Mutations at the interface of an antibody Fv with a DUF4440 domain-containing protein

The starting design is an antibody Fv that sits against a DUF4440 domain-containing protein from Cytophagales, with its heavy-chain loops over a largely hydrophobic patch and its first light-chain loop on the polar rim. All structures and binding outcomes described here are computed predictions, and none has been measured experimentally.

Target sequence: MPTTATSIRDEIRRANDTFEASFARGDSAAIARLYTDGGVVLPTGMEPIQGTAGIQAFWQGAMEMGIKQVKLKTREVEELEDTAIELGNYTLFAGNGQQIDQGKYMVVWKEQGGHWKLHQDIWNTNIPAAS

Starting design: VH: QVQLQQPGAELVKPGASVKLSCKASGYTSTWPWMNWVKQRPGQGLEWIGNVFALSGYTNYNEKFKNKATLTVDTSSSTAYMQLSSLTSDDSAFYYCVRKDLLHSFYWGQGTLVTVSA VL: EIVMTQAAPSVPVTPGESVSISCRSSKSLLDGNGYASLNWFLQRPGQSPQLLIYRASDRASGVPDRFSGSGSETAFTLRTSRVEAEDVGVYYCMQNLQLPYTFGSGTKLELK

Residues are numbered sequentially along each chain, without an antibody numbering scheme. Heavy-chain W31 nestles among target F58, W59, A62, M65, I67 and L92, while heavy-chain L101 covers target M46, F58, G61 and M65. Heavy-chain T30, W33 and S55 hydrogen-bond to the target backbone at T44, M65 and I100, respectively. Light-chain D31, N33 and Y35 gather around target Q60, with D31 also near the like charge of target E64.

Design 1 introduces heavy-chain T30R, which is computed to be unfavorable relative to the starting design. The threonine, in CDR-H1, hydrogen-bonds to the backbone of target T44. With arginine the complex cannot be placed reliably, so its contacts are unknown; a long, charged side chain may fit poorly so close to the target's main chain.

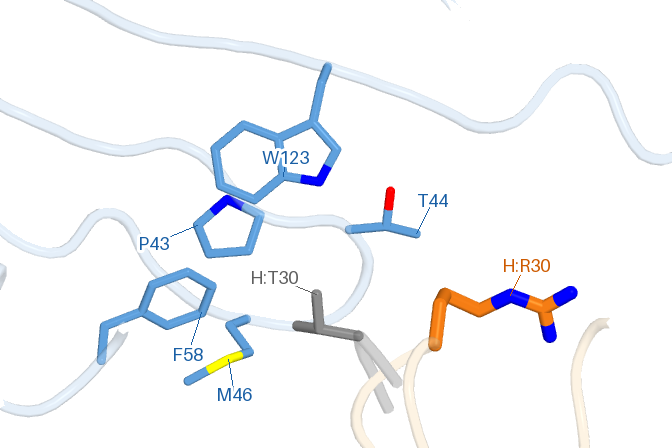
Heavy-chain T30R beside target P43, T44, M46, F58 and W123, with the old side chain in gray, the new one in orange and target residues in blue. Throughout, dashed lines are the polar contacts of just the one model drawn; some don't hold up in repeat predictions, and the text doesn't count them.

Design 2, heavy-chain T30A, is also computed to be unfavorable, and the starting design remains the running best. Again no dependable pose emerges. Alanine is small but has no hydroxyl, which suggests that this position needs threonine's hydrogen bond or branched shape as well as its modest size.

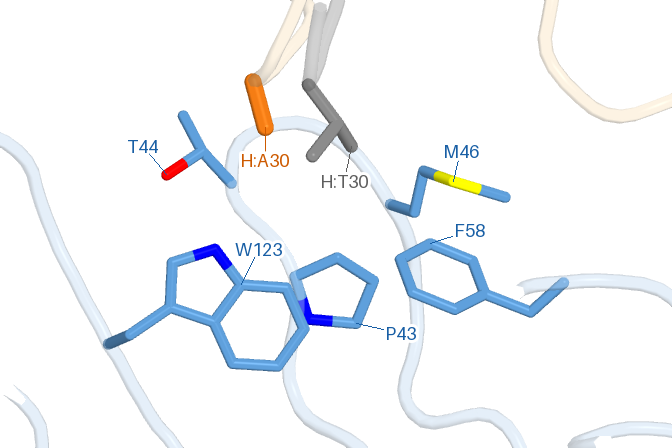
Heavy-chain T30A with target P43, T44, M46, F58 and W123.

In design 3, light-chain S37L is computed to be strongly favorable and is carried forward. The CDR-L1 serine has no consistent contact with the target, whereas leucine reaches target E64, plausibly resting against the aliphatic part of the glutamate. This design also shows a salt bridge from light-chain R55 to target E64, so the leucine may help to organize its neighbors.

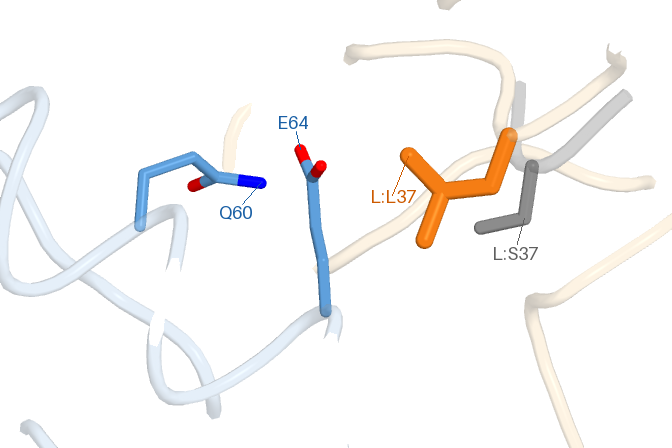
Light-chain S37L with target Q60 and E64.

Design 4 adds heavy-chain W31M to this running best, with a strongly unfavorable computed result. The tryptophan lies against target F58, W59, A62, I67 and L92, but methionine holds no lasting contact. The hydrogen bond from heavy-chain T30 and the salt bridge from light-chain R55 disappear too. A flexible chain apparently cannot seat the loop as a rigid aromatic ring does.

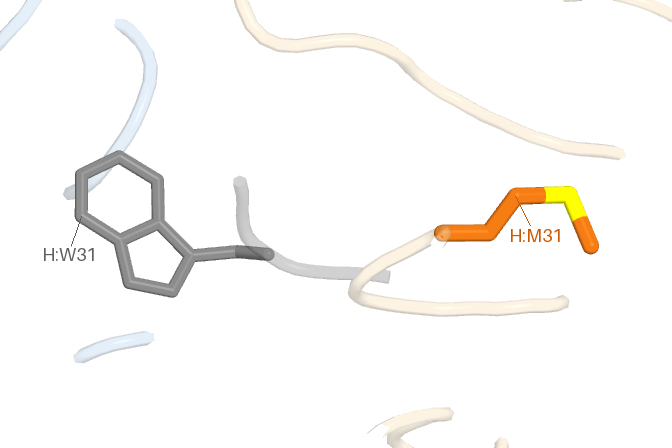
Heavy-chain W31M, with the old binder laid onto the new pose and no target residue near enough to draw.

Design 5 combines heavy-chain F52M with light-chain L37E/R55L and is computed to be unfavorable. Methionine only grazes target I100, against which the phenylalanine packs. In the light chain, L55 gives up the salt bridge to target E64, and E37 places a negative charge beside that glutamate. New hydrogen bonds, from heavy-chain H103 to target E64 and light-chain Y35 to target Q56, do not appear to compensate. Charge repulsion is a plausible cost, although the mutations' separate effects are unresolved.

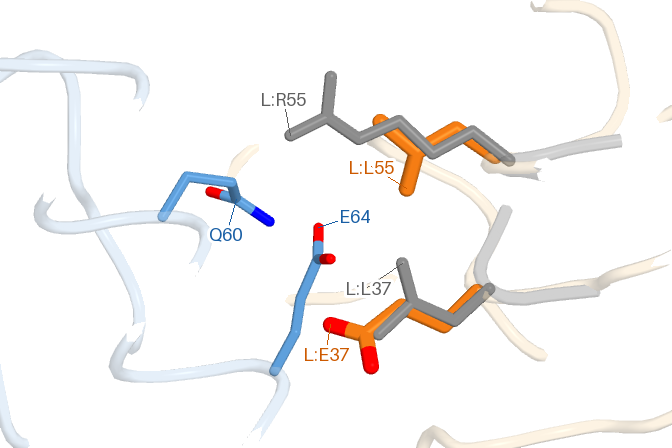
Light-chain L37E/R55L with target Q60 and E64.

Heavy-chain L54Y, in design 6, is computed to be strongly unfavorable. The CDR-H2 leucine rests on target T125, and the tyrosine variant has no trustworthy pose. The longer, rigid ring may not fit the available space, but there are no new contacts from which to confirm this.

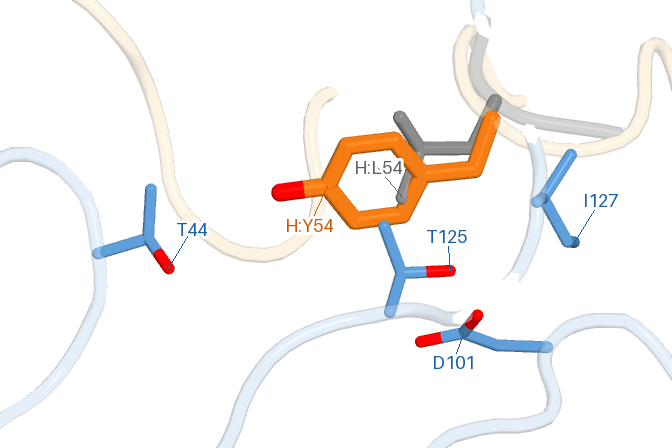
Heavy-chain L54Y with target T44, D101, T125 and I127.

For design 7, heavy-chain L54D with light-chain N33S/Y35N, the computed outcome is strongly unfavorable. In the running best, light-chain N33 hydrogen-bonds to target G26, S28 and Q60, light-chain Y35 lies against target Q60, and heavy-chain L54 meets target T125. The variant's placement is uncertain. Shorter light-chain residues could fall short of the rim, and aspartate replaces a nonpolar contact with a charge, but no single mutation can be blamed.

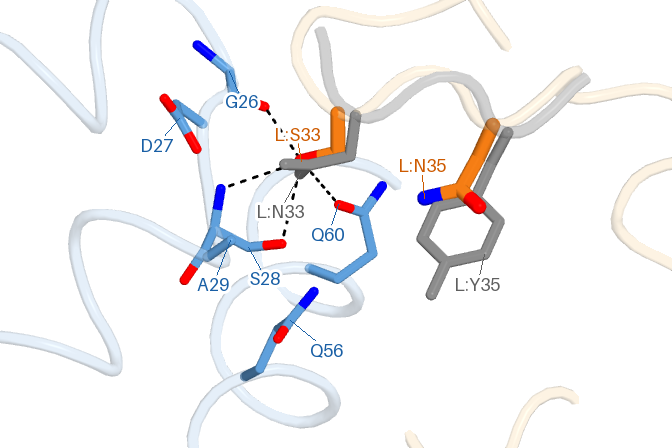
Light-chain N33S/Y35N with target G26, D27, S28, A29, Q56 and Q60.

Design 8 carries heavy-chain W31F, which is computed to be favorable and joins light-chain S37L in the running best. Phenylalanine keeps the contacts with target F58, A62, I67 and L92, and exchanges target W59 for M65. Elsewhere, heavy-chain S55 gains packing against target I100, and light-chain N33 loses its bond to the backbone of target S28. Taken with the methionine result, this suggests that the pocket prefers an aromatic ring and accommodates the smaller one more comfortably.

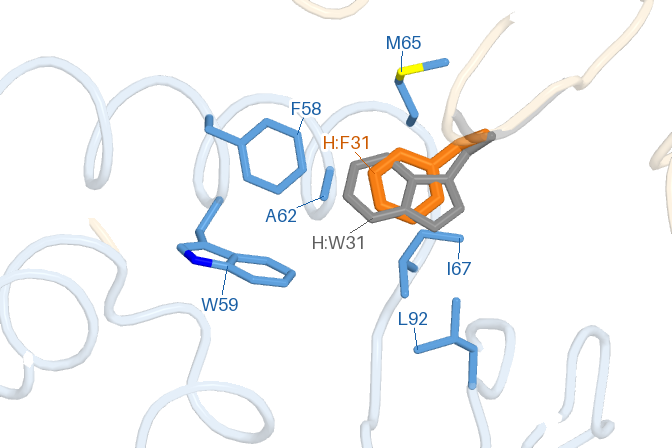
Heavy-chain W31F among target F58, W59, A62, M65, I67 and L92.

In design 9, light-chain R55M is computed to be strongly unfavorable. The CDR-L2 arginine pairs with target E64, whereas methionine, long but uncharged, finds no stable partner. Light-chain Y35 also leaves target Q60, although light-chain Y101 gains a hydrogen bond to the backbone of target E64. This single mutation points to the salt bridge as an important part of the predicted binding.

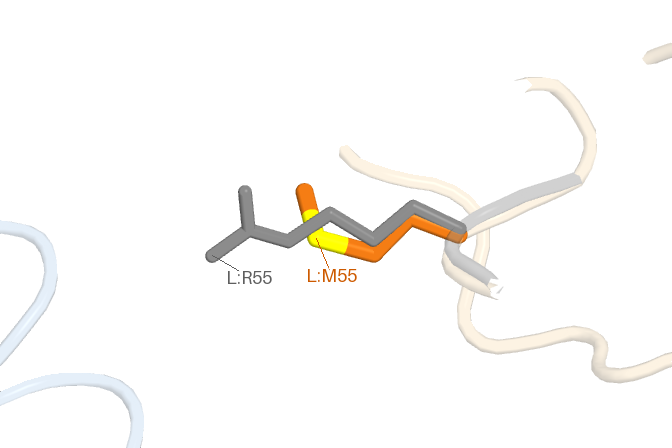
Light-chain R55M, with the old binder superimposed on the new pose and no target residue within drawing distance.

Design 10, light-chain R55S/L97E, is likewise computed to be strongly unfavorable. Serine cannot form the salt bridge to target E64, and the CDR-L3 glutamate loses the leucine's marginal contact with target K68. Heavy-chain T30 also parts from target F58, and heavy-chain Y57 from target N96. Given design 9, removal of the arginine could be explanation enough.

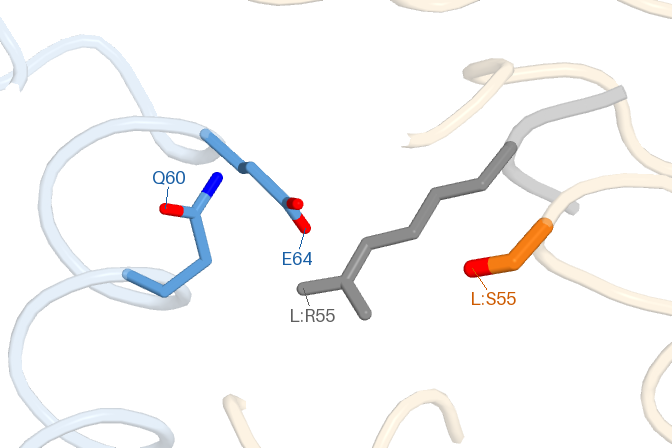
Light-chain R55S with target Q60 and E64.

Design 11 alters CDR-H3 with heavy-chain K99L/L101P; the pair is computed to be favorable, and both mutations are kept. The lysine only brushes target E64 and M65, whereas leucine packs against M65. Proline retains target F58, G61 and M65 and trades A62 for M46. Neighboring heavy-chain L102 now reaches target I49 and A57, although heavy-chain Y57 loses its hydrogen bond to target N96. A more hydrophobic, stiffer loop may suit this nonpolar surface, but the credit cannot be divided between the mutations.

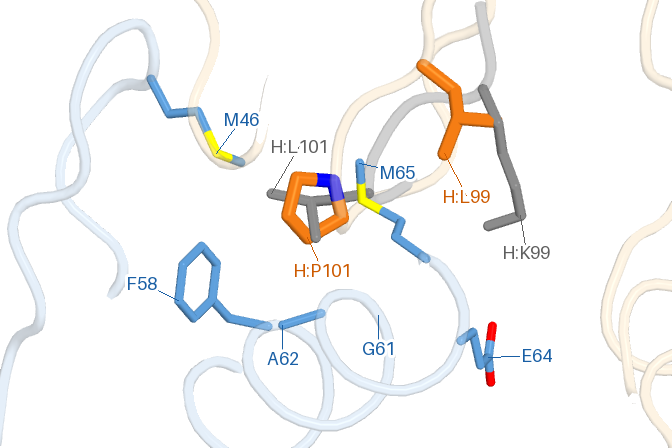
Heavy-chain K99L/L101P with target M46, F58, G61, A62, E64 and M65.

Design 12 places heavy-chain T30R in the new running best, where it is computed to be strongly unfavorable. Here the threonine packs against target P43 and F58 and bonds to the backbone of target T44 through both its main chain and its side chain. Arginine again leaves the pose undetermined, so the intervening mutations do not seem to relax the demands of this site.

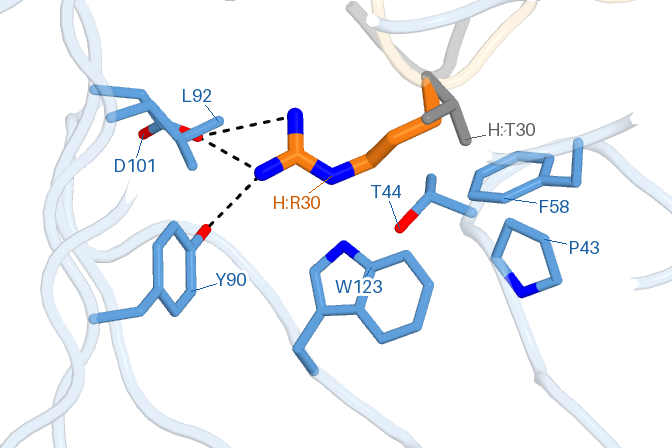
Heavy-chain T30R with target P43, T44, F58, Y90, L92, D101 and W123.

Heavy-chain Y27F/F52R, design 13, is computed to be strongly unfavorable. Beforehand, heavy-chain Y27 has no persistent target contact and F52 leans on target I100; afterward, no reliable arrangement is found. Putting a charge against isoleucine is the more obvious liability, though an effect of the missing tyrosine hydroxyl cannot be excluded.

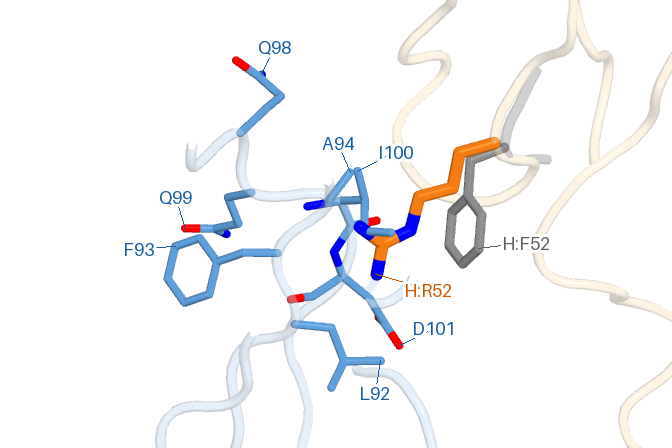
Heavy-chain F52R, with the variant laid onto the earlier design's pose, near target L92, A94, Q98, I100 and D101.

In design 14, light-chain Q98E is computed to be essentially neutral and is not retained. Neither glutamine nor glutamate at this CDR-L3 position engages the target consistently, which probably explains why the charge is tolerated. Heavy-chain L102 loses its contact with target I49 at little apparent cost.

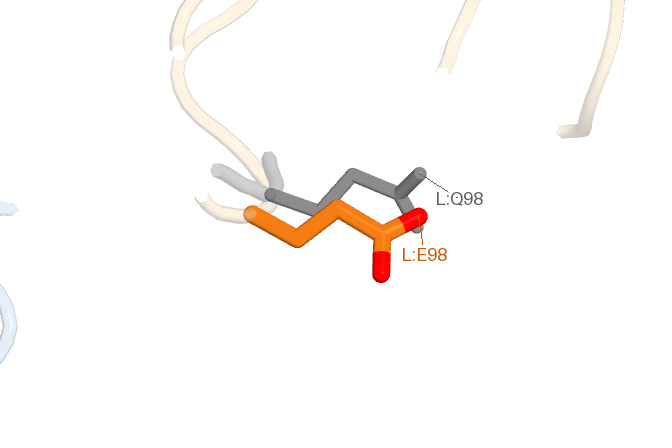
Light-chain Q98E, with no target residue close enough to be shown.

Design 15 joins heavy-chain F31M/H103K to light-chain D31Q, a combination computed to be strongly unfavorable. Methionine still touches target F58, A62 and I67 but loses M65 and L92. Lysine, despite its positive charge, does not replace the histidine's hydrogen bond to target E64. Heavy-chain T30 also exchanges a bond to the backbone of target T44 for one to target W123. The light-chain glutamine keeps the bond to target Q60 and removes a like charge near target E64, but any benefit from that is hidden in the combination.

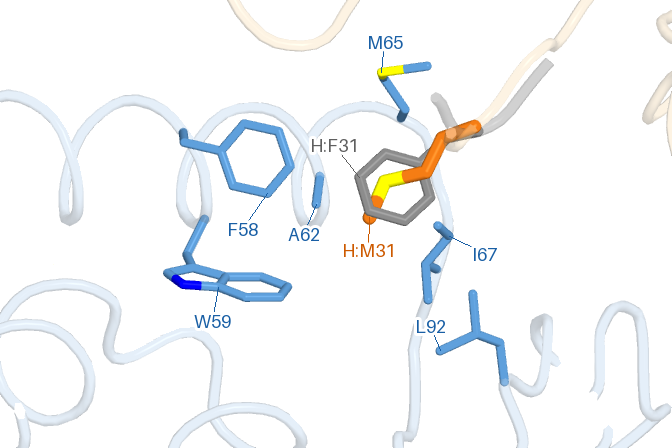
Heavy-chain F31M among target F58, W59, A62, M65, I67 and L92.

Design 16, heavy-chain S104N with light-chain G32S/N96H, is computed to be favorable and becomes the running best. Light-chain S32 hydrogen-bonds to the backbone of target R25, where glycine has no regular contact, and light-chain H96 packs against target E64, which the asparagine only skims. Heavy-chain position 104 makes no sustained contact before or after, and heavy-chain L102 loses target I49. The new light-chain contacts are the likelier source of the gain, though neither is tested alone.

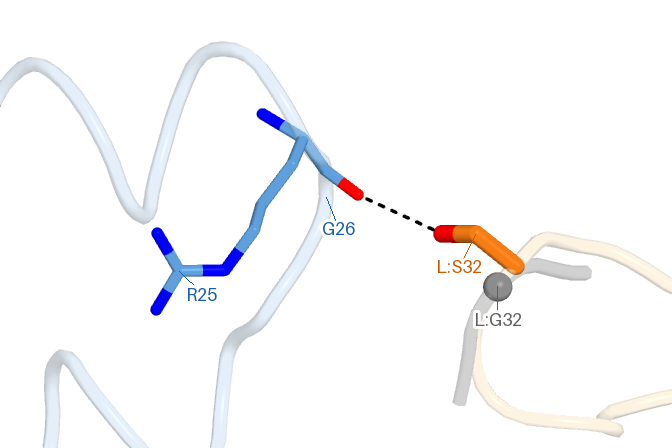
Light-chain G32S with target R25 and G26.

With heavy-chain P101W, design 17 is computed to be strongly unfavorable. Tryptophan keeps target M46, F58 and G61 and extends to I49 and A57, but loses M65. Other contacts fall away: heavy-chain T30 with target F58, heavy-chain L102 with target M46, and light-chain H96 with target E64. The bulky ring appears to gain its own contacts by displacing the surrounding loops.

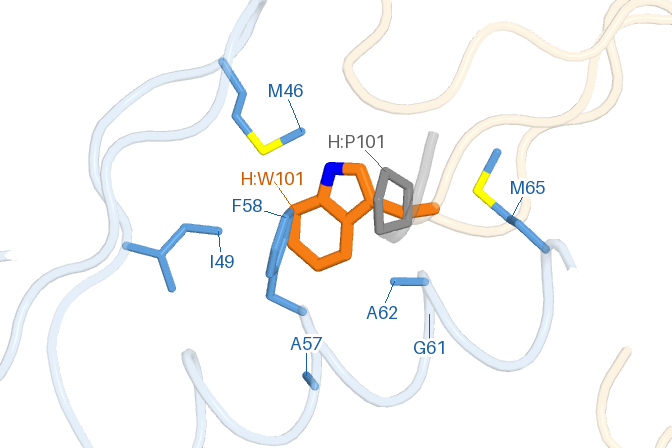
Heavy-chain P101W with target M46, I49, A57, F58, G61, A62 and M65.

The best design overall is design 16, which carries heavy-chain W31F/K99L/L101P/S104N and light-chain G32S/S37L/N96H. It is computed to be strongly favorable relative to the starting design, and its interface is predicted with confidence.

Final design: VH: QVQLQQPGAELVKPGASVKLSCKASGYTSTFPWMNWVKQRPGQGLEWIGNVFALSGYTNYNEKFKNKATLTVDTSSSTAYMQLSSLTSDDSAFYYCVRLDPLHNFYWGQGTLVTVSA VL: EIVMTQAAPSVPVTPGESVSISCRSSKSLLDSNGYALLNWFLQRPGQSPQLLIYRASDRASGVPDRFSGSGSETAFTLRTSRVEAEDVGVYYCMQHLQLPYTFGSGTKLELK

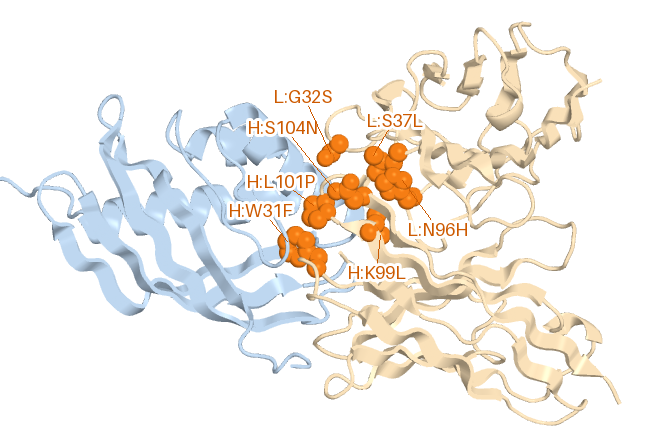
The whole final complex, with the target in pale blue, the binder in pale orange and side chains that differ from the start as orange spheres.

The predictions favor a binder that covers the hydrophobic patch around target F58 and M65 with closely fitting nonpolar groups. Heavy-chain position 31 does best with an aromatic ring, phenylalanine ahead of tryptophan, alongside leucine and proline together at heavy-chain 99 and 101. At the edges of the patch, the predictions favor keeping heavy-chain T30 against the backbone of target T44, heavy-chain L54 on target T125 and, on evidence from combined mutations only, heavy-chain F52 on target I100.

On the polar rim, they favor surrounding target E64 with a salt bridge from light-chain R55 and packing from light-chain L37, probably supported by light-chain H96 and heavy-chain H103. Small polar residues at light-chain 31 to 33 supply hydrogen bonds to target Q60 and the backbone of target R25 and G26. The changes to avoid are arginine or alanine at heavy-chain 30, methionine at heavy-chain 31, large aromatic rings at heavy-chain 54 or 101, loss of the arginine at light-chain 55 and, less certainly, added negative charge beside target E64.